Side-chain replacements in a nanobody designed against a HicB-like antitoxin domain

The binder covers a stretch of β-sheet, its adjoining loops and one side of a helix on the target, a bacterial protein containing the HicB-like antitoxin domain of a toxin-antitoxin system. The binder is a 121-residue nanobody (VHH). All structures and binding effects described here are inferred by computation, not observed in experiments.

Target sequence: MKKYLVVIEKTATGYSAYSPDLEGCIATGKTRDEVEREMQEAIEFHLEGIARNGDPIPEPRTYSRYVEIPLG

Starting nanobody: QVQLVESGGGLVQPGGSLRLSCAASGFTVHEDLMTWVRQAPGKGPEWIATIFVSGYAQYADSTKGRFTISRDNAKNTLYLQMTSLKPEDTALYYCAREDHYTHYGTDGAYRGPGTQVTVSS

The two are predicted to dock like this:
Amino acid sequence: MKKYLVVIEKTATGYSAYSPDLEGCIATGKTRDEVEREMQEAIEFHLEGIARNGDPIPEPRTYSRYVEIPLG
Amino acid sequence: QVQLVESGGGLVQPGGSLRLSCAASGFTVHEDLMTWVRQAPGKGPEWIATIFVSGYAQYADSTKGRFTISRDNAKNTLYLQMTSLKPEDTALYYCAREDHYTHYGTDGAYRGPGTQVTVSS
Repeated sequence: MKKYLVVIEKTATGYSAYSPDLEGCIATGKTRDEVEREMQEAIEFHLEGIARNGDPIPEPRTYSRYVEIPLG
Repeated sequence: QVQLVESGGGLVQPGGSLRLSCAASGFTVHEDLMTWVRQAPGKGPEWIATIFVSGYAQYADSTKGRFTISRDNAKNTLYLQMTSLKPEDTALYYCAREDHYTHYGTDGAYRGPGTQVTVSS
């Protein structure tokens, strides 16, 4: 099982999601739960399209970490 | 109401450059993700680039390295800077506001009428 980093941003109309490792694989949703579900489906569809074209599946190469900064 | 109006298209020779503009009204271009899509005659829409609220951008492989998406909050305008244009870039180019529904271009999103780019010698 491969793990792709998903970045979720709050927007004026809800949420958007992308992966730095999967260019053009984008989802939106009204709630965080919705956009996460939509992004799971988007990634599955995106990878199926790559495989159907005979192209290699992109390797996950990114991860994220929160850094705590002591500012008031 | 939400309105998007594209401009900047035209006839250009291969290898040339154009900057497309997408003037927005009814919302602020920085408050949601914004997308450029193109459609050549007889083909389905092709996603070109998206700029996210954070300013991060993603590009289609076909135009990566040649096209740059950007925005100007003061003018409430989205841009697509195109360079090294090829005949296969000939298409109607339109911008879209992604309105919480689709992930592969504009499905139910607001879009403008588009601006024609024709690359021909």

Numbering is sequential along each chain and follows no antibody scheme. Target residues are always marked as such, and all others belong to the binder.

In the starting model, CDR1 meets target A12, T13, S16 and T28. CDR2 lies over target Y18 and I26, with hydrogen bonds to target E9, S19, E23 and G24. CDR3 touches target I26, A42 and F45, and framework residues W47 and K64 reach target E23. Each variant is made from, and compared with, the best design so far, called the incumbent.

(1) The variant F52→V/S54→I/R97→G alters two loops. F52 rests on target Y18 and I26, S54 hydrogen-bonds to target E9 through backbone and side chain, and R97 grazes target A12 and T13. The modelled interface deteriorates severely, and the starting design is kept. No reliable binding arrangement emerges, so new contacts cannot be described. Losing a ring and a hydroxyl could matter, as could loosening CDR3 with glycine, but these effects cannot be separated.

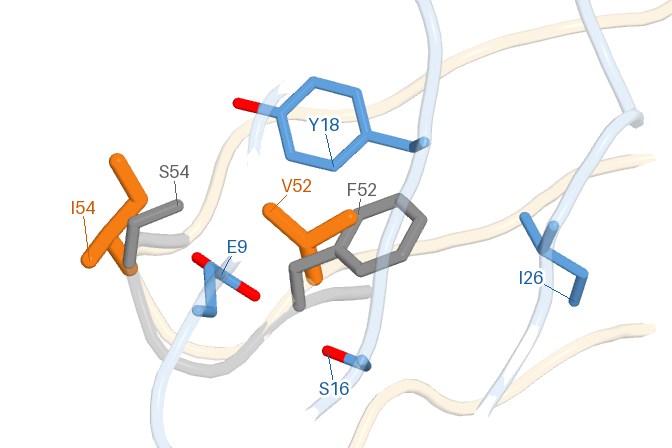
F52→V/S54→I with target E9, S16, Y18 and I26, showing old side chains in gray, new ones in orange and target residues in blue. Throughout, dashed lines are the polar contacts of just the one model drawn; a bond that most other predictions lack is treated as absent in the text.

(2) In D32→Y/H100→Y/Y104→R, the outgoing D32 hydrogen-bonds to target T13, H100 brushes target T28, and Y104 lies against target F45. Predicted binding is improved, and all three replacements pass into the new incumbent. Y32 contacts target A12, Y100 leans on target K30, and R104 forms salt bridges with target E38 and E41. Y101 also gains packing against target I26 and a main-chain hydrogen bond with target T28, which L33 no longer packs against. Charge pairing with the acidic helix and a better seated CDR3 are plausible causes, although this variant singles out no replacement.

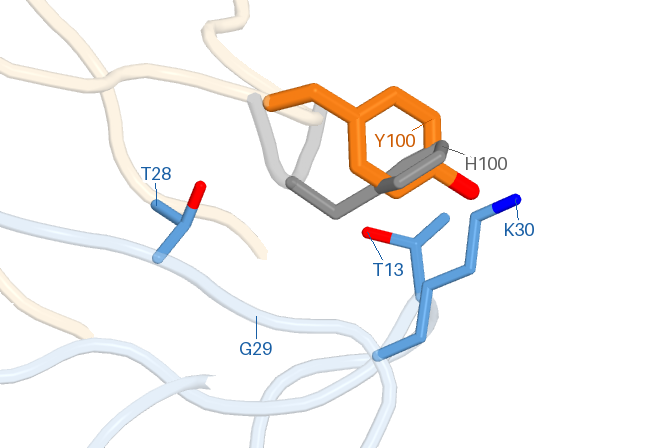
H100→Y with target T13, T28, G29 and K30.

(3) T50→F replaces a small CDR2 side chain that touches target I26. The change is predicted to be beneficial and is carried forward. F50 contacts the same isoleucine, and Q58 now reaches it too. The phenyl ring probably covers this hydrophobic side chain more fully than threonine can.

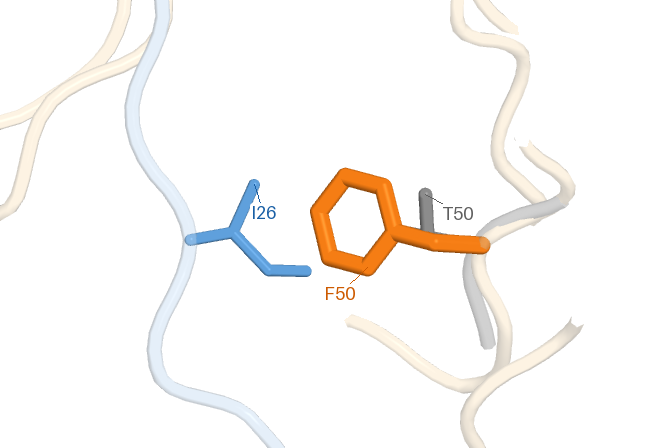
T50→F beside target I26.

(4) F52→N/Y56→W/R104→N changes the ring spanning target S16, Y18 and I26, a second ring on target Y18, and the arginine paired with target E38 and E41. The predicted effect is strongly negative, and the incumbent stays. N52 hydrogen-bonds to target E9 and Y18 but leaves target S16 and I26. W56 touches target Y18 and P20, while N104 finds no lasting partner. The new contacts apparently cannot make up for the lost hydrophobic packing and salt bridges.

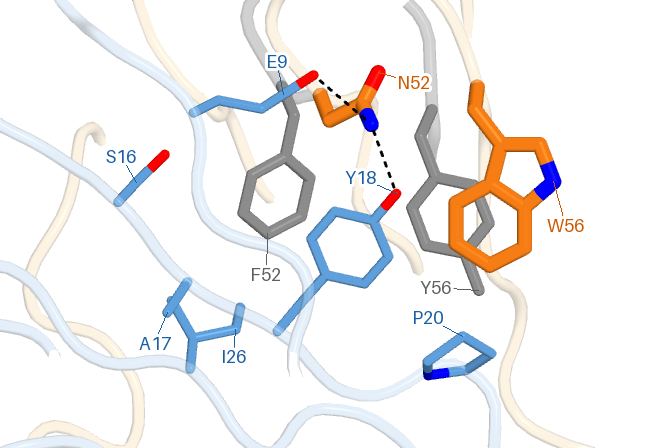
F52→N/Y56→W with target E9, S16, Y18, P20 and I26.

(5) F52→L alters only the phenylalanine lying across target S16, Y18 and I26. Predicted binding is greatly reduced, so F52 is retained. The binder shifts on the target, with L52 touching target E9 and Y18, and Y59 loses its backbone hydrogen bond to target E23. Hydrophobicity alone seems insufficient here: the broad, flat ring may be needed to span the patch and set the binder's position.

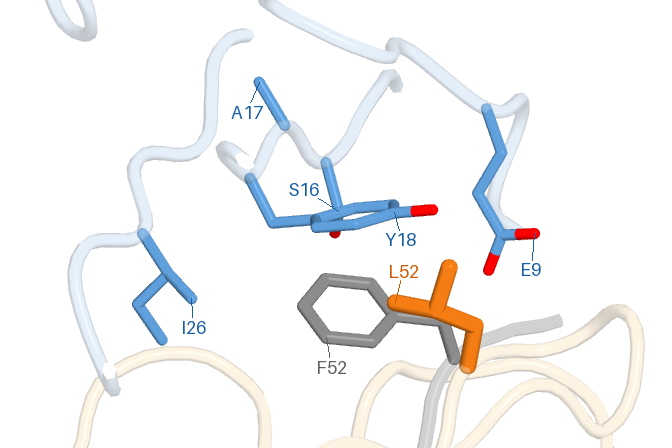
F52→L among target E9, S16, A17, Y18 and I26.

(6) The replacements are V53→Q/Q58→N/Y101→L. V53 touches target T11 and bonds through its backbone to target E9. Q58 hydrogen-bonds to the backbone of target S19 and G24 and lies against target E23 and I26, while Y101 engages target I26 and T28. The combination is predicted to be harmful and is dropped. L101 preserves the tyrosine's contacts, but Q53 loses target T11, and N58 loses target S19 and I26. Asparagine, one methylene shorter than glutamine, may lack the reach, though the cost cannot be assigned to it alone.

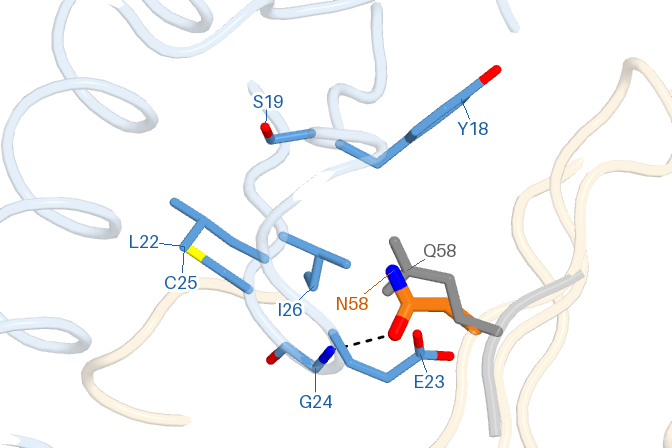
Q58→N with target Y18, S19 and the segment from L22 to I26.

(7) R104→Y restores the starting residue in place of the arginine that pairs with target E38 and E41. The modelled interface deteriorates, and arginine stays. The tyrosine makes no persistent contact, even with its original partner, target F45. This isolated reversal suggests that R104 contributes to the gain in variant 2, probably through its positive charge.

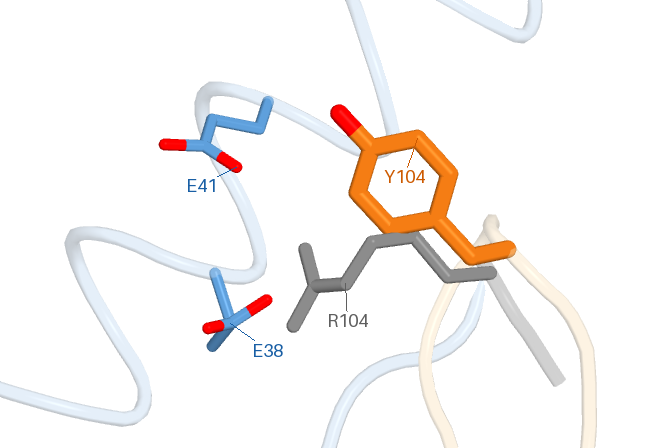
R104→Y with target E38 and E41.

(8) Y56→L substitutes an aliphatic side chain for the tyrosine resting on target Y18. It is predicted to be highly deleterious and is not adopted. L56 still touches target Y18, so the pattern of contacts does not explain the loss. Leucine may simply offer a poorer packing surface than an aromatic ring.

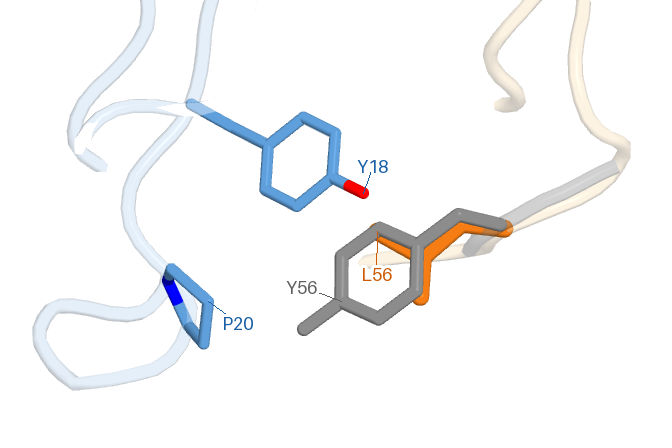
Y56→L next to target Y18 and P20.

(9) S54→K/Y101→W/H103→W enlarges three side chains. S54 bonds to target E9, Y101 engages target I26 and T28, and H103 sits against target E41, A42 and F45. Predicted binding is sharply reduced, leaving the incumbent in place. Both tryptophans keep their predecessors' partners. K54 retains the backbone bond and lies against target E9, but loses the side-chain hydrogen bond without forming a salt bridge. That loss, or a poor fit of the bulkier rings, could account for the result.

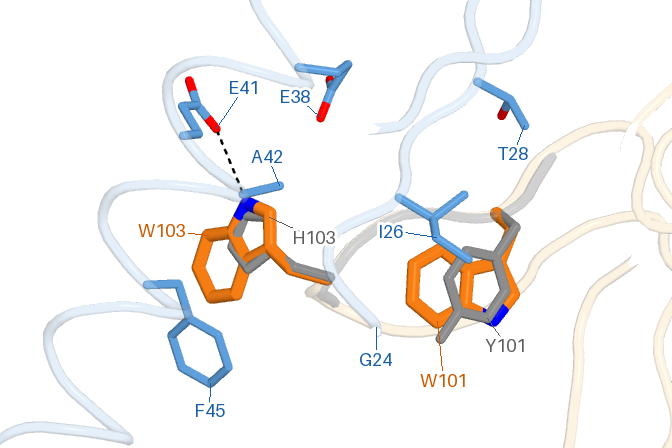
Y101→W/H103→W with target I26, T28, E41, A42 and F45.

(10) T102→Q lengthens a CDR3 residue in contact with target E38. The predicted effect is negative, and threonine is kept. Q102 has no stable partner, Y101 loses its main-chain pairing with target T28, and D99 and Q58 lose packing against target T13 and I26, respectively. The β-branched threonine may help hold the loop in a shape that serves its neighbours.

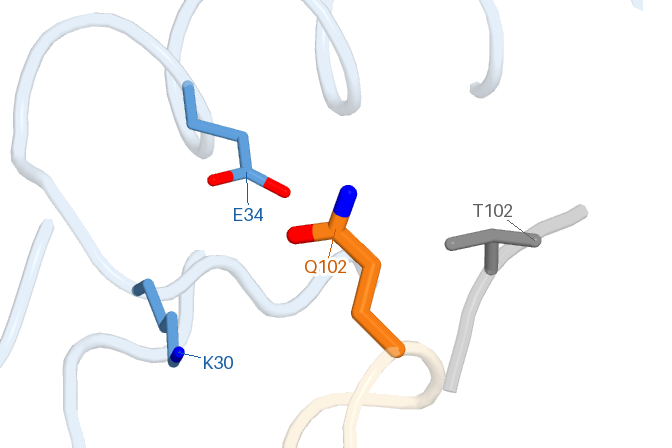
T102→Q near target K30 and E34, with the old binder superimposed on the new pose.

(11) In L33→D/Y56→L/Y59→W, the original L33 lightly contacts target T11, S16, I26 and T28, Y56 rests on target Y18, and the Y59 backbone bonds to target E23. The variant is predicted to be very harmful and is discarded. The binder cannot be placed on the target with confidence. Y56→L carries a large predicted cost by itself (variant 8), and a carboxylate near hydrophobic target I26 may add to it.

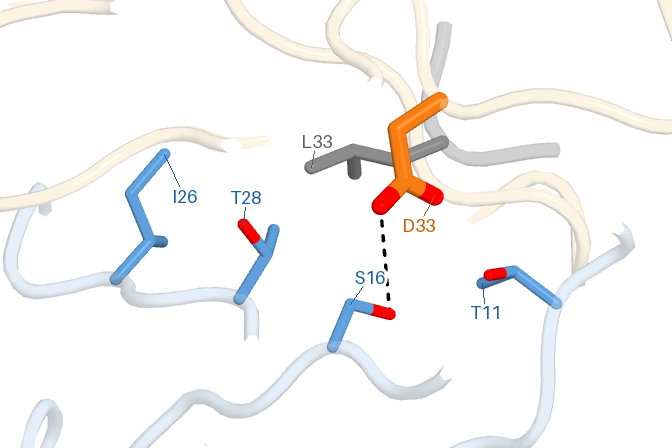
L33→D with target T11, S16, I26 and T28.

(12) F50→T/H103→Y/R104→G changes the ring on target I26, the histidine against target E41, A42 and F45, and the arginine bridging target E38 and E41. The modelled interface deteriorates markedly, and none of the three is kept. T50 still touches target I26, but Q58 no longer does. Y103 keeps target F45 and trades its other partners for target H46, to which it hydrogen-bonds, while G104 holds no contact. Undoing the gain of variant 3 and removing the salt bridges probably both count, leaving the effect of Y103 unresolved.

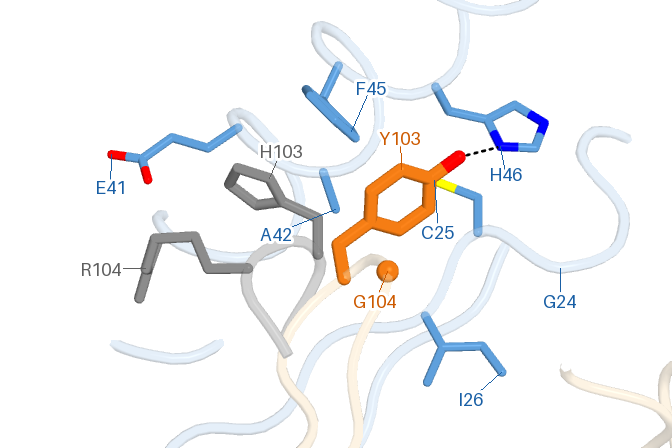
H103→Y/R104→G with target I26, E41, A42, F45 and H46.

(13) F50→T/Y100→D/R104→G replaces the rings that contact target I26 and K30, along with the arginine paired with target E38 and E41. Predicted binding is much reduced, and the incumbent stands. T50 remains on target I26, but the salt bridges disappear. D100 makes a backbone hydrogen bond to target T28 and does not pair with target K30, despite the opposite charge. Y101 loses target I26 and its main-chain pairing with target T28, suggesting that CDR3 sits less well under the combined changes.

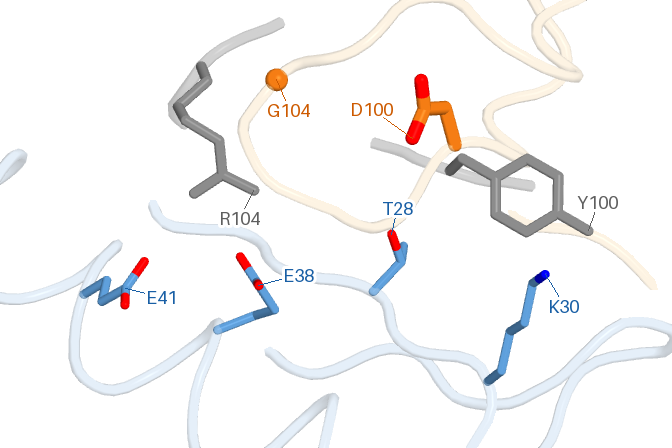
Y100→D/R104→G with target T28, K30, E38 and E41.

(14) The variant is E31→N/V53→Y/R104→H. The backbones of E31 and V53 bond to target A12 and E9, respectively, V53 also touches target T11, and R104 pairs with target E38 and E41. Together the replacements are predicted to be strongly deleterious, and they are set aside. Both backbone bonds survive, but Y53 lies against target E9 instead of target T11, and H104 has no lasting contact. Shorter and mostly uncharged, histidine is probably a poor substitute for arginine, and the bulk of Y53 may also contribute.

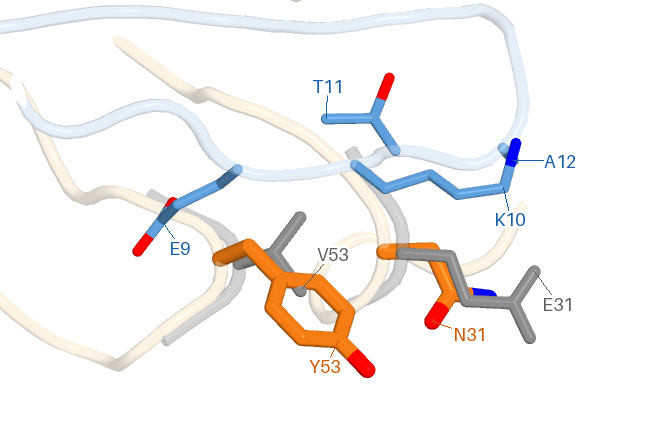
E31→N/V53→Y with target E9, K10, T11 and A12.

(15) F50→G removes the side chain covering target I26. Predicted binding is reduced, so phenylalanine remains. G50 makes no sustained contact, and Q58 also loses target I26, although W47 now touches it. As with threonine, a small residue here seems to leave the isoleucine less well covered.

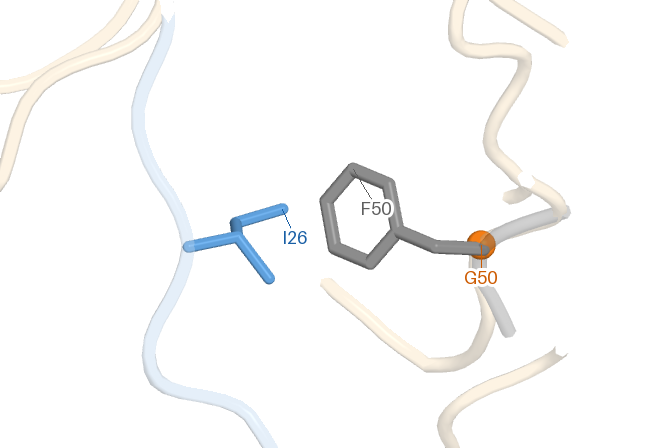
F50→G beside target I26.

(16) Y100→Q exchanges the ring leaning on target K30 for a flexible amide. The replacement is predicted to be deleterious and is not carried forward. Q100 bonds through its backbone to target T28 but gives up the lysine, and F52, Q58 and D99 each lose some packing. Tyrosine probably offers a better surface for the lysine's aliphatic stem, which neither glutamine nor aspartate engages.

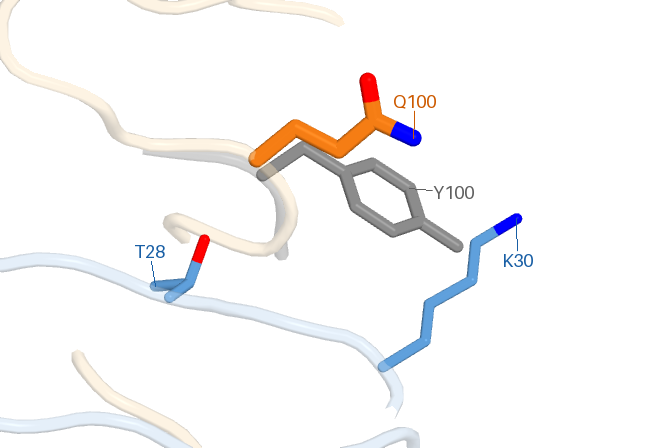
Y100→Q with target T28 and K30.

(17) R104→G, made alone, removes the side chain that bridges target E38 and E41. Its predicted effect is negative, and the incumbent is retained. Glycine has no steady partner, and Q58 and D99 lose packing against target I26 and T13. Lost charge pairing is again the likely cause. The decline is smaller than in variants 12 and 13, implying that their other replacements add to the cost.

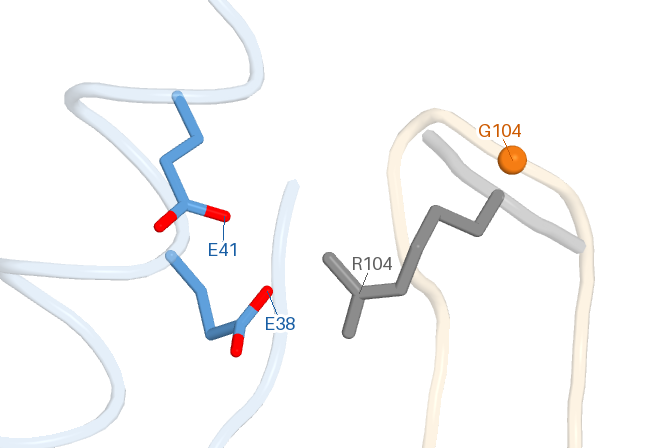
R104→G with target E38 and E41.

(18) S54→V places a nonpolar residue where serine bonds to target E9 through both backbone and hydroxyl. The modelled interface deteriorates greatly, and serine is kept. Only the backbone bond survives, while F52 and V53 gain packing against target E9. The carboxylate probably needs the hydroxyl as a partner, which neither valine nor the earlier isoleucine and lysine can supply.

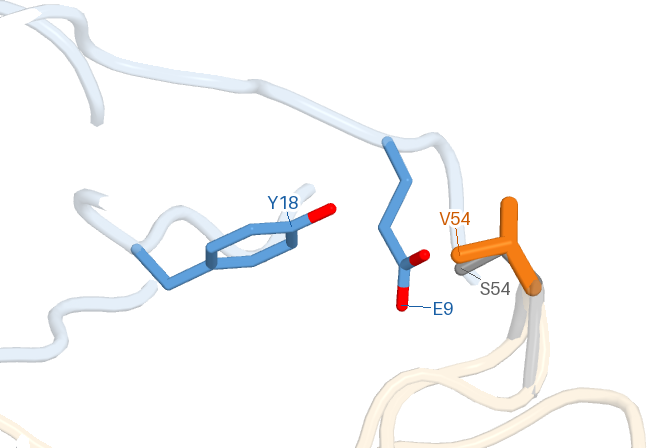
S54→V with target E9 and Y18.

The best design overall is variant 3, which carries D32→Y/T50→F/H100→Y/Y104→R relative to the start. Its predicted binding is greatly improved over the starting nanobody, and its interface is modelled with confidence.

Final nanobody: QVQLVESGGGLVQPGGSLRLSCAASGFTVHEYLMTWVRQAPGKGPEWIAFIFVSGYAQYADSTKGRFTISRDNAKNTLYLQMTSLKPEDTALYYCAREDYYTHRGTDGAYRGPGTQVTVSS

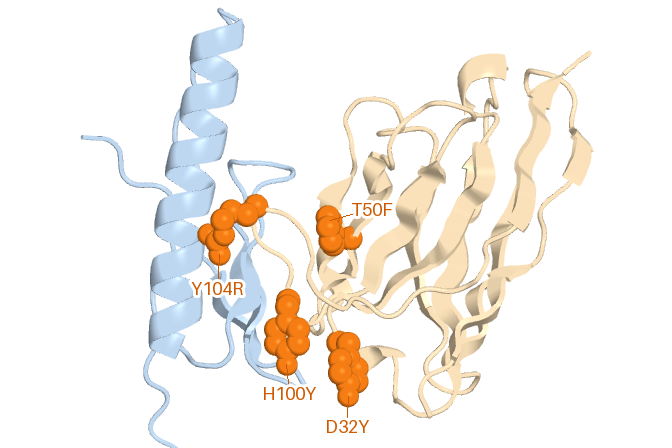
The whole final complex, with the target in pale blue, the binder in pale orange and the side chains that differ from the start as orange spheres.

Against this target, the predictions favor aromatic cover of target Y18 and I26, flanked by well-placed polar groups. CDR2 supplies the rings through F50, F52 and Y56, and leucine is a poor substitute at either 52 or 56. On one side, position 54 is best served by a small hydroxyl donor for target E9. Positions 52, 54 and 56 show the largest predicted losses among single replacements. On the other side, Q58 reaches the backbone of target S19 and G24, although the case for its length rests on a combined variant.

In CDR3, the predictions favor a long, positively charged side chain at 104 for target E38 and E41, a tyrosine at 100 against target K30, and a compact threonine at 102. Y101 pairs with target T28 through its backbone, a contact that leucine and tryptophan also make. Y32 and H103 belong to the modelled interface, but their separate contributions are untested. The changes to avoid are shrinking the CDR2 rings, removing the hydroxyl at 54, neutralizing position 104, and placing glutamine at 100 or 102.